# Minibinder variants against a nuclear transport factor 2 family protein

An aspartate at the start of a glycine-rich loop is the lone acidic residue in this site on a bacterial nuclear transport factor 2 family protein. The site also includes strands, other loops and a proline-rich tail, and the binder is a helical protein of 92 residues. All structures and binding outcomes here come from computation, not measurement.

Target sequence: MNLSPTLKYLFASASLLASFISPPLLAADSEANVVDKKVAALRLAMIDADAKALKALSSPMLSYGHSGGHIENQAEFIEKIVSGKSDFVTMDLSEQTISISGDTALVRHILNADIKDGGAANTIKLGVLLVWQKQQGEWKLLARQAFKFPPPITQ

Starting binder: SELMDLFRAHVERVVAPEHHETLVALLREFLRKSGPGEEPDQQQKLRINAETAELVAQIRAYADENGISEEAFERLQAVAQAILNYLIAPFY

Modelled complex:
Amino acid sequence: MNLSPTLKYLFASASLLASFISPPLLAADSEANVVDKKVAALRLAMIDADAKALKALSSPMLSYGHSGGHIENQAEFIEKIVSGKSDFVTMDLSEQTISISGDTALVRHILNADIKDGGAANTIKLGVLLVWQKQQGEWKLLARQAFKFPPPITQ
Amino acid sequence: SELMDLFRAHVERVVAPEHHETLVALLREFLRKSGPGEEPDQQQKLRINAETAELVAQIRAYADENGISEEAFERLQAVAQAILNYLIAPFY
Repeated sequence: MNLSPTLKYLFASASLLASFISPPLLAADSEANVVDKKVAALRLAMIDADAKALKALSSPMLSYGHSGGHIENQAEFIEKIVSGKSDFVTMDLSEQTISISGDTALVRHILNADIKDGGAANTIKLGVLLVWQKQQGEWKLLARQAFKFPPPITQ
Repeated sequence: SELMDLFRAHVERVVAPEHHETLVALLREFLRKSGPGEEPDQQQKLRINAETAELVAQIRAYADENGISEEAFERLQAVAQAILNYLIAPFY
């Protein structure tokens, strides 16, 4: 006796549902969590001026753009942090989004930071784009671009 | 300038008209002293910070001399800090 048409559709439906729980969806959630932890580690490495961590978290091909248009490579970025020429005392990252596309991750957030350059305390607010690239199984910071918001008073 | 217009608009919301031109003139001089220079970035950041501290002190002194409320002073100080953030941000 052949299976009923309804039983064939039920079997096919069960197979489709199993496909929706497949590894690609779980892997995407897992990769976003990995990138989120890398962003948190980058934050701490910048606050702590941890040269080893900064080198481990970033690509040798790093392009680090300041909101004023200056661009640094990996070595220049690390030197600025370690020397205290860019001294992040605190760093609050808010409104963060992470989008994964293959081996590329786009992270956006608002950076609010207390800085201290040569004893002068300051507060800054920036919009930030981070580009992470998976290199040999590890997410590395490939690019950072900061940008200014419009002056807040004009709103 | 755009920063001048923004500061004037905020001043006009928080203090009486007799104070507007004096406070705007303080910001104008601050912006002149805080403009781009040829010294290294670190020295430019230090200069802008020093000029901001002076601006806040001048606003404080003017507010004390003219009976401007503590609340109004704090709002003017917040605007000065927002302008400082805008001027410092390019170095990061």

In the starting complex, binder helix 3 offers K45 to the aspartate, target D117, and N49 to target N122. Helix 4 runs past target N122 and T123, then hydrogen-bonds through its backbone to target H66, S67 and G68. The binder's terminal Y92 lies among target S86, F88, I115 and I124. Each design is compared with the current lead, initially the starting binder.

## Design 1: R13->E

Predicted affinity is higher with R13->E in helix 1, and this design becomes the current lead. Neither side chain has a lasting contact with the target. Elsewhere, binder E2 now meets target P151, binder H10 replaces L6 against target T154, and binder A89 reaches target I124. The charge reversal may act indirectly, by altering how helix 1 sits beside the target's tail.

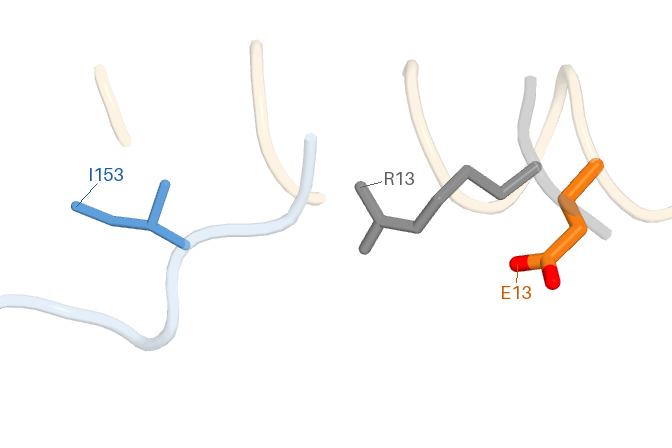
R13->E with target I153, colored as in all close-ups: old side chain gray, new side chain orange and target residues blue. Only one of the repeated predictions is pictured each time, with dashes for its possible hydrogen bonds; a bond that most other predictions lack is treated as absent in the text.

## Design 2: Y86->F

Y86->F in helix 4 is predicted to weaken binding, so tyrosine stays. It lies against target K148, P150 and P151, whereas phenylalanine keeps only P151, although binder K45 gains packing with target D117. In this background, removing the hydroxyl seems to leave the ring less well seated along the tail.

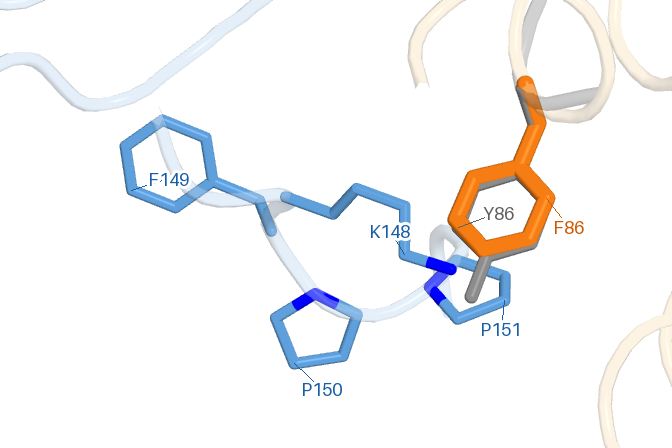
Y86->F beside target K148, F149, P150 and P151.

## Design 3: P90->H

With P90->H near the end of helix 4, predicted affinity is higher, and the change joins E13 in the current lead. The backbone hydrogen bond to target G68 persists, while packing shifts from target K148 to G68. Binder A89 now rests against K148, and the backbone of binder Y86 hydrogen-bonds to it. Removing the rigid proline may let the helix end settle more closely.

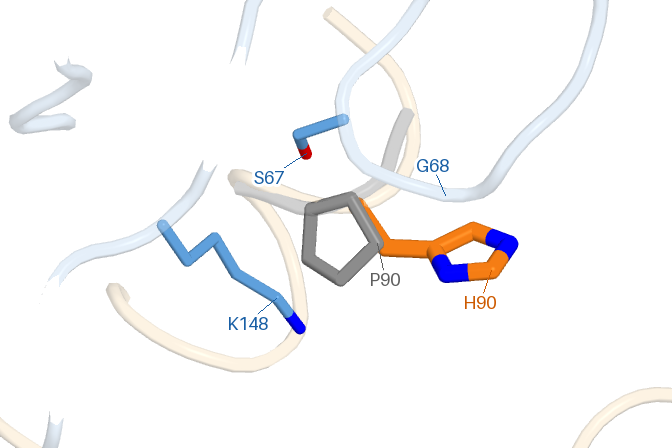
P90->H with target S67, G68 and K148.

## Design 4: Y92->M

Y92->M, at the binder's C terminus, is predicted to weaken binding greatly and is not kept. Tyrosine nestles among target S86, F88, I115, D117 and I124, hydrogen-bonds to D117, and bonds through its backbone to target R144. The methionine variant cannot be placed reliably on the target. A flexible chain with neither ring nor hydroxyl is probably a poor match for this partly polar pocket.

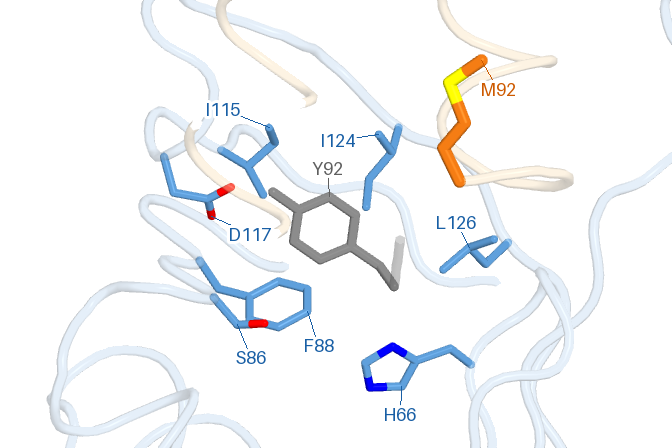
Y92->M laid onto the earlier design's pose, with target H66, S86, F88, I115, D117, I124 and L126.

## Design 5: K45->P

Predicted affinity is lower after K45->P in helix 3, and the current lead keeps lysine. K45 forms a salt bridge with target D117, hydrogen-bonds to the backbone of target K85, and touches target G118. Proline merely rests against D117. Losing the charged amine is the likely cost, and proline may also strain the helix.

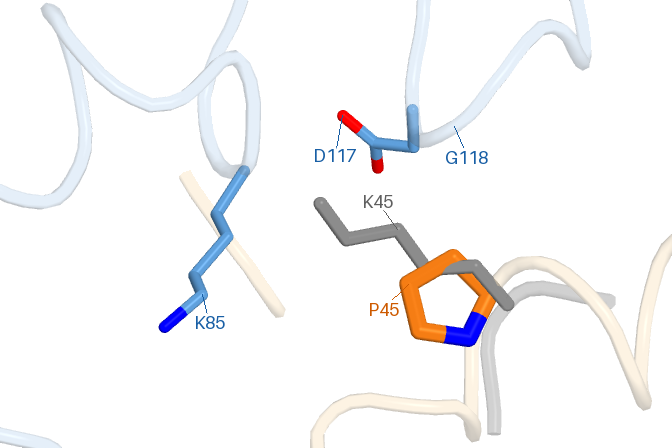
K45->P near target K85, D117 and G118.

## Design 6: N49->F

N49->F, a turn further along helix 3, is predicted to weaken binding and is dropped. Asparagine hydrogen-bonds to target N122 and the G118 backbone while lying against target A120. Phenylalanine only leans on N122. Binder L46 also loses target G118, and binder N85 loses its bond to the target T123 backbone. This loop appears to suit a small amide better than a bulky nonpolar ring.

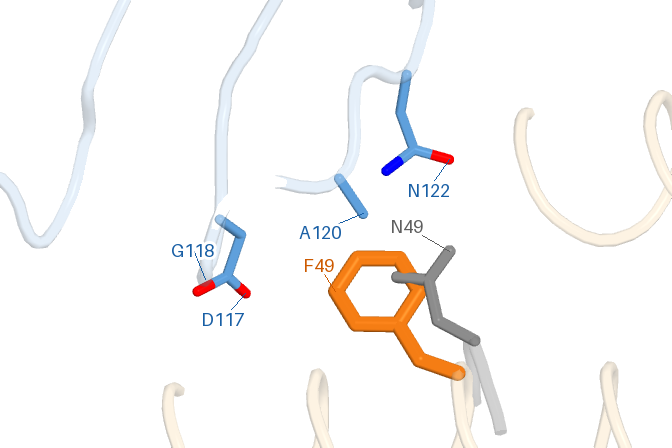
N49->F with target D117, G118, A120 and N122.

## Design 7: Y86->F

Made in the lead that carries H90, Y86->F leaves predicted affinity about the same and is not adopted. Both rings contact target K148 and P151, though the variant lacks the backbone hydrogen bond to K148. Unlike in design 2, tyrosine has no contact with target P150 to lose, which may explain the milder result.

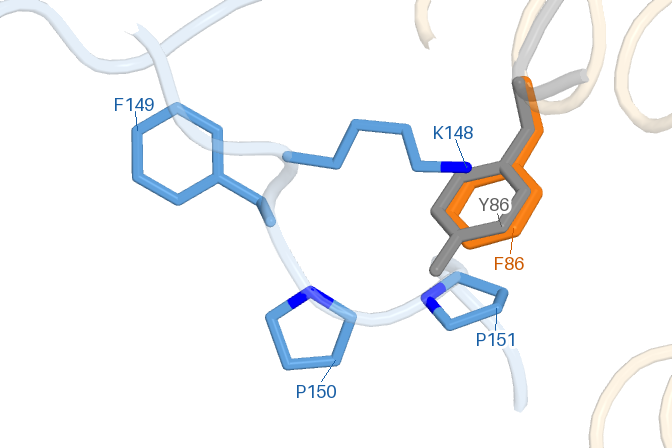
Y86->F shown with target K148, F149, P150 and P151.

## Design 8: L84->T

L84->T in helix 4 is predicted to strengthen binding, so the current lead now carries E13, T84 and H90. Leucine and threonine both just graze target N122, but the neighboring binder N85 gains a hydrogen bond to it. The smaller, more polar residue may help by letting that neighbor adjust its position.

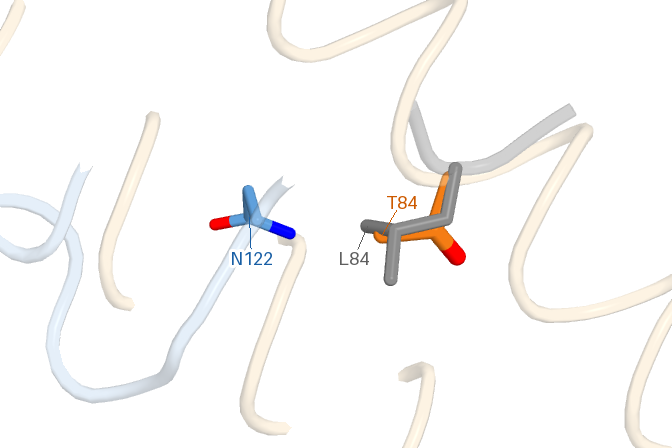
L84->T next to target N122.

## Design 9: Y86->F

With T84 in place, predicted affinity is essentially unchanged by Y86->F, and tyrosine remains. Phenylalanine reproduces both the packing against target K148 and P151 and the backbone hydrogen bond to K148. In this setting the ring and main chain seem to do the work, with little help from the hydroxyl.

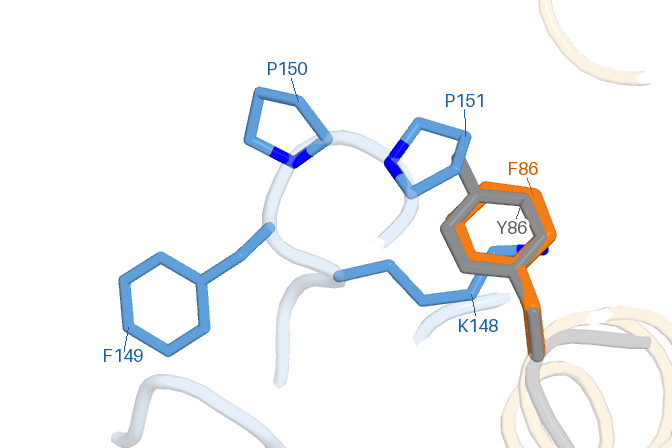
Y86->F alongside target residues K148 through P151.

## Design 10: E2->I

E2->I, at the start of helix 1, is predicted neither to strengthen nor to weaken binding appreciably, and the current lead stands. Either side chain rests against target P151. The carbon portion of glutamate may already supply what this contact with a proline ring needs, leaving little for a hydrophobic residue to add.

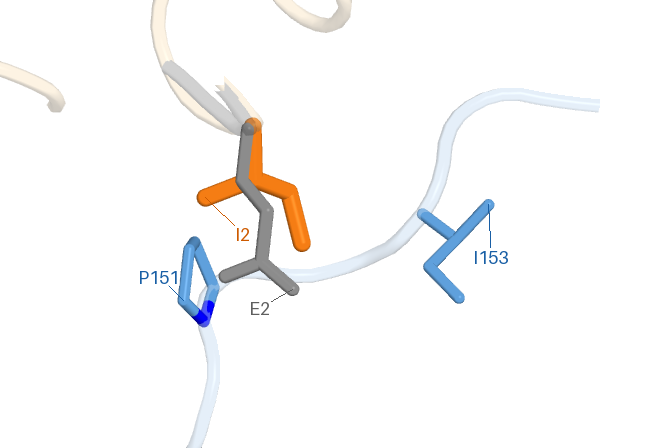
E2->I with target P151 and I153.

## Design 11: L6->N

Predicted affinity holds roughly level with L6->N in helix 1, which is not carried forward. Leucine sits against target P152, while asparagine only brushes target P151 and I153. Binder Y86 picks up the P152 contact. That may compensate for the loss, or this part of the tail may simply contribute little.

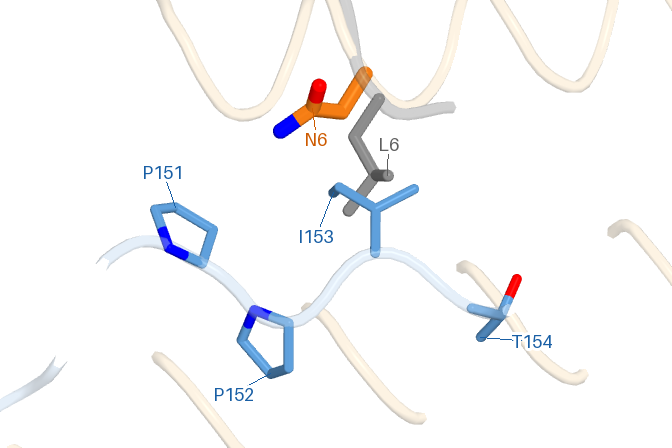
L6->N beside target P151, P152, I153 and T154.

## Design 12: Q42->R

Predicted affinity is far lower with Q42->R in helix 3, so glutamine is retained. Its amide hydrogen-bonds to the backbone of target D117. The arginine variant has no dependable bound arrangement, so its contacts cannot be read. A positive charge might look attractive near an aspartate, but the existing bond is to the main chain, and the longer side chain may not fit that geometry.

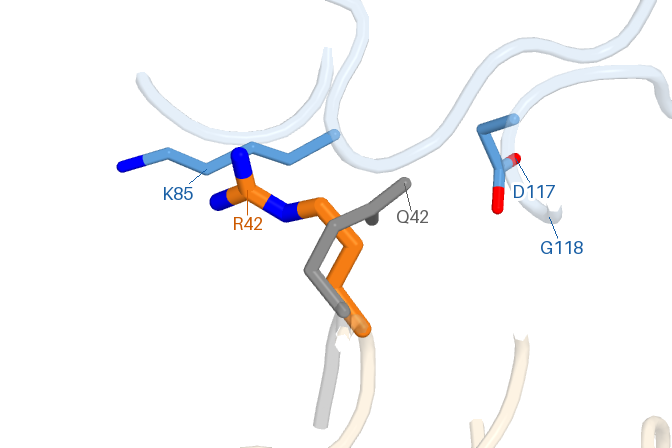
Q42->R superimposed on the earlier design's pose, with target K85, D117 and G118.

## Design 13: A89->L

A89->L in helix 4 is predicted to weaken binding sharply and is set aside. Leucine keeps alanine's backbone bond to target S67 and its contacts with target I124 and K148, and also reaches L126. Binder D41 gains a salt bridge to target K80, and binder Y92 a backbone bond to target H66.

However, binder N49 loses its bond to target G118, binder Y86 its bond to target K148, and binder Y92 its packing against target D117. The extra bulk probably shifts the binder, so that the new contacts come at the expense of more valuable ones.

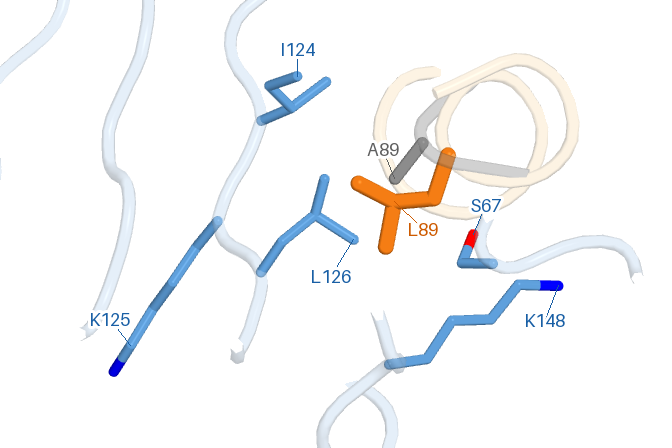
A89->L among target S67, I124, K125, L126 and K148.

## Design 14: Y92->L

With Y92->L at the C terminus, predicted affinity is much lower, and the current lead is unchanged. No trustworthy complex emerges to compare with tyrosine's fit against target F88, I115 and I124 or its hydrogen bond to D117. As with methionine, hydrophobic character alone appears insufficient, though neither change separates the value of the ring from that of the hydroxyl.

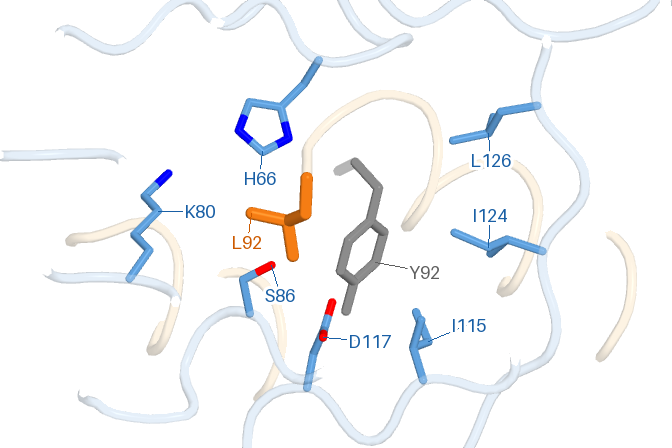
Y92->L with target H66, K80, S86, I115, D117, I124 and L126.

## Design 15: N85->E

N85->E in helix 4 is predicted to weaken binding severely, so asparagine stays. It lies against target N122 and T123, hydrogen-bonding to N122 and the T123 backbone. Glutamate retains only packing with T123. Binder L46 and N49 also lose their contacts with target G118, and N49 leaves target A120. A longer, charged side chain with no hydrogen-bond donor plausibly unsettles the network that helices 3 and 4 share.

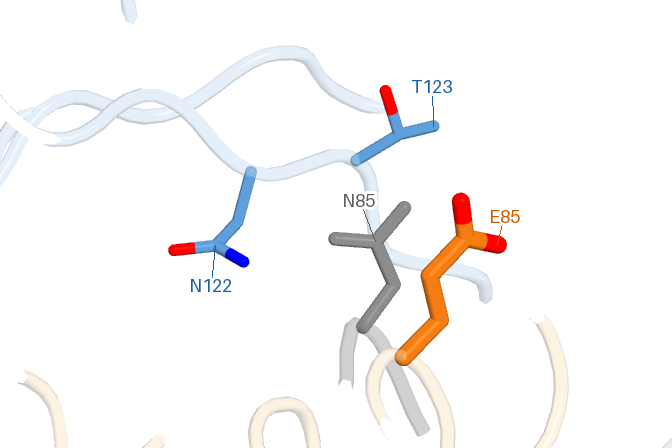
N85->E facing target N122 and T123.

## Design 16: V24->L

V24->L in helix 2 makes little difference to predicted affinity and is not taken up. Neither residue maintains contact with the target. A modest increase in hydrophobic bulk appears to be tolerated at this position outside the interface.

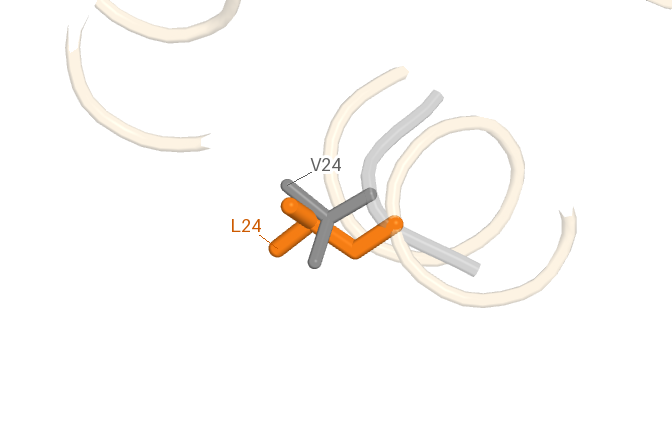
V24->L, with no target residue near enough to be drawn.

## Design 17: Y92->M

Applied to the lead that includes T84, Y92->M again gives far lower predicted affinity and is discarded. Tyrosine still fills its pocket and bonds to target D117 and R144, while the placement of the methionine variant remains uncertain. The hydrogen bond gained at binder N85 in design 8 apparently cannot make up for losing the tyrosine.

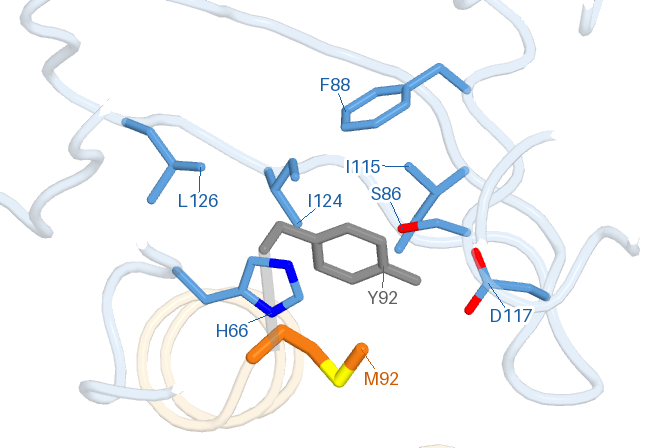
Y92->M overlaid on the earlier design's pose, with target H66, S86, F88, I115, D117, I124 and L126.

## The final lead: R13->E, L84->T and P90->H

Design 8 is the best of the series. Its predicted affinity is far higher than that of the starting binder, and its interface is modelled with confidence.

Final binder: SELMDLFRAHVEEVVAPEHHETLVALLREFLRKSGPGEEPDQQQKLRINAETAELVAQIRAYADENGISEEAFERLQAVAQAITNYLIAHFY

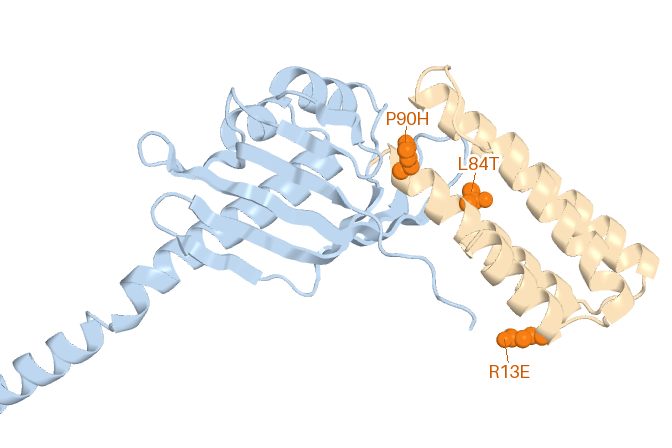
The whole final complex, with the target pale blue, the binder pale orange and the side chains that differ from the start as orange spheres.

## What the target wants from a binder

The predictions favor tyrosine at binder position 92, where it combines aromatic packing with a hydrogen bond to target D117. Along the target stretch from D117 to T123, they favor well-fitted polar side chains on the binder: glutamine at 42, lysine at 45, and asparagine at 49 and 85. Near the end of helix 4, they prefer a small alanine at 89 and histidine over proline at 90, with the backbone bonding to target H66 through G68.

Binder E13 and T84 are also favored, probably for indirect reasons. Contacts with the target's tail are more forgiving: binder positions 2 and 6 tolerate the changes tried, and phenylalanine at 86 matches tyrosine in the leads carrying H90, although tyrosine is the safer choice across backgrounds.

The predictions argue against methionine or leucine at 92, added bulk at 89, arginine at 42 and glutamate at 85, all of which carry large penalties. Proline at 45 and phenylalanine at 49 are also best avoided, since both give up polar bonds to the target for packing alone.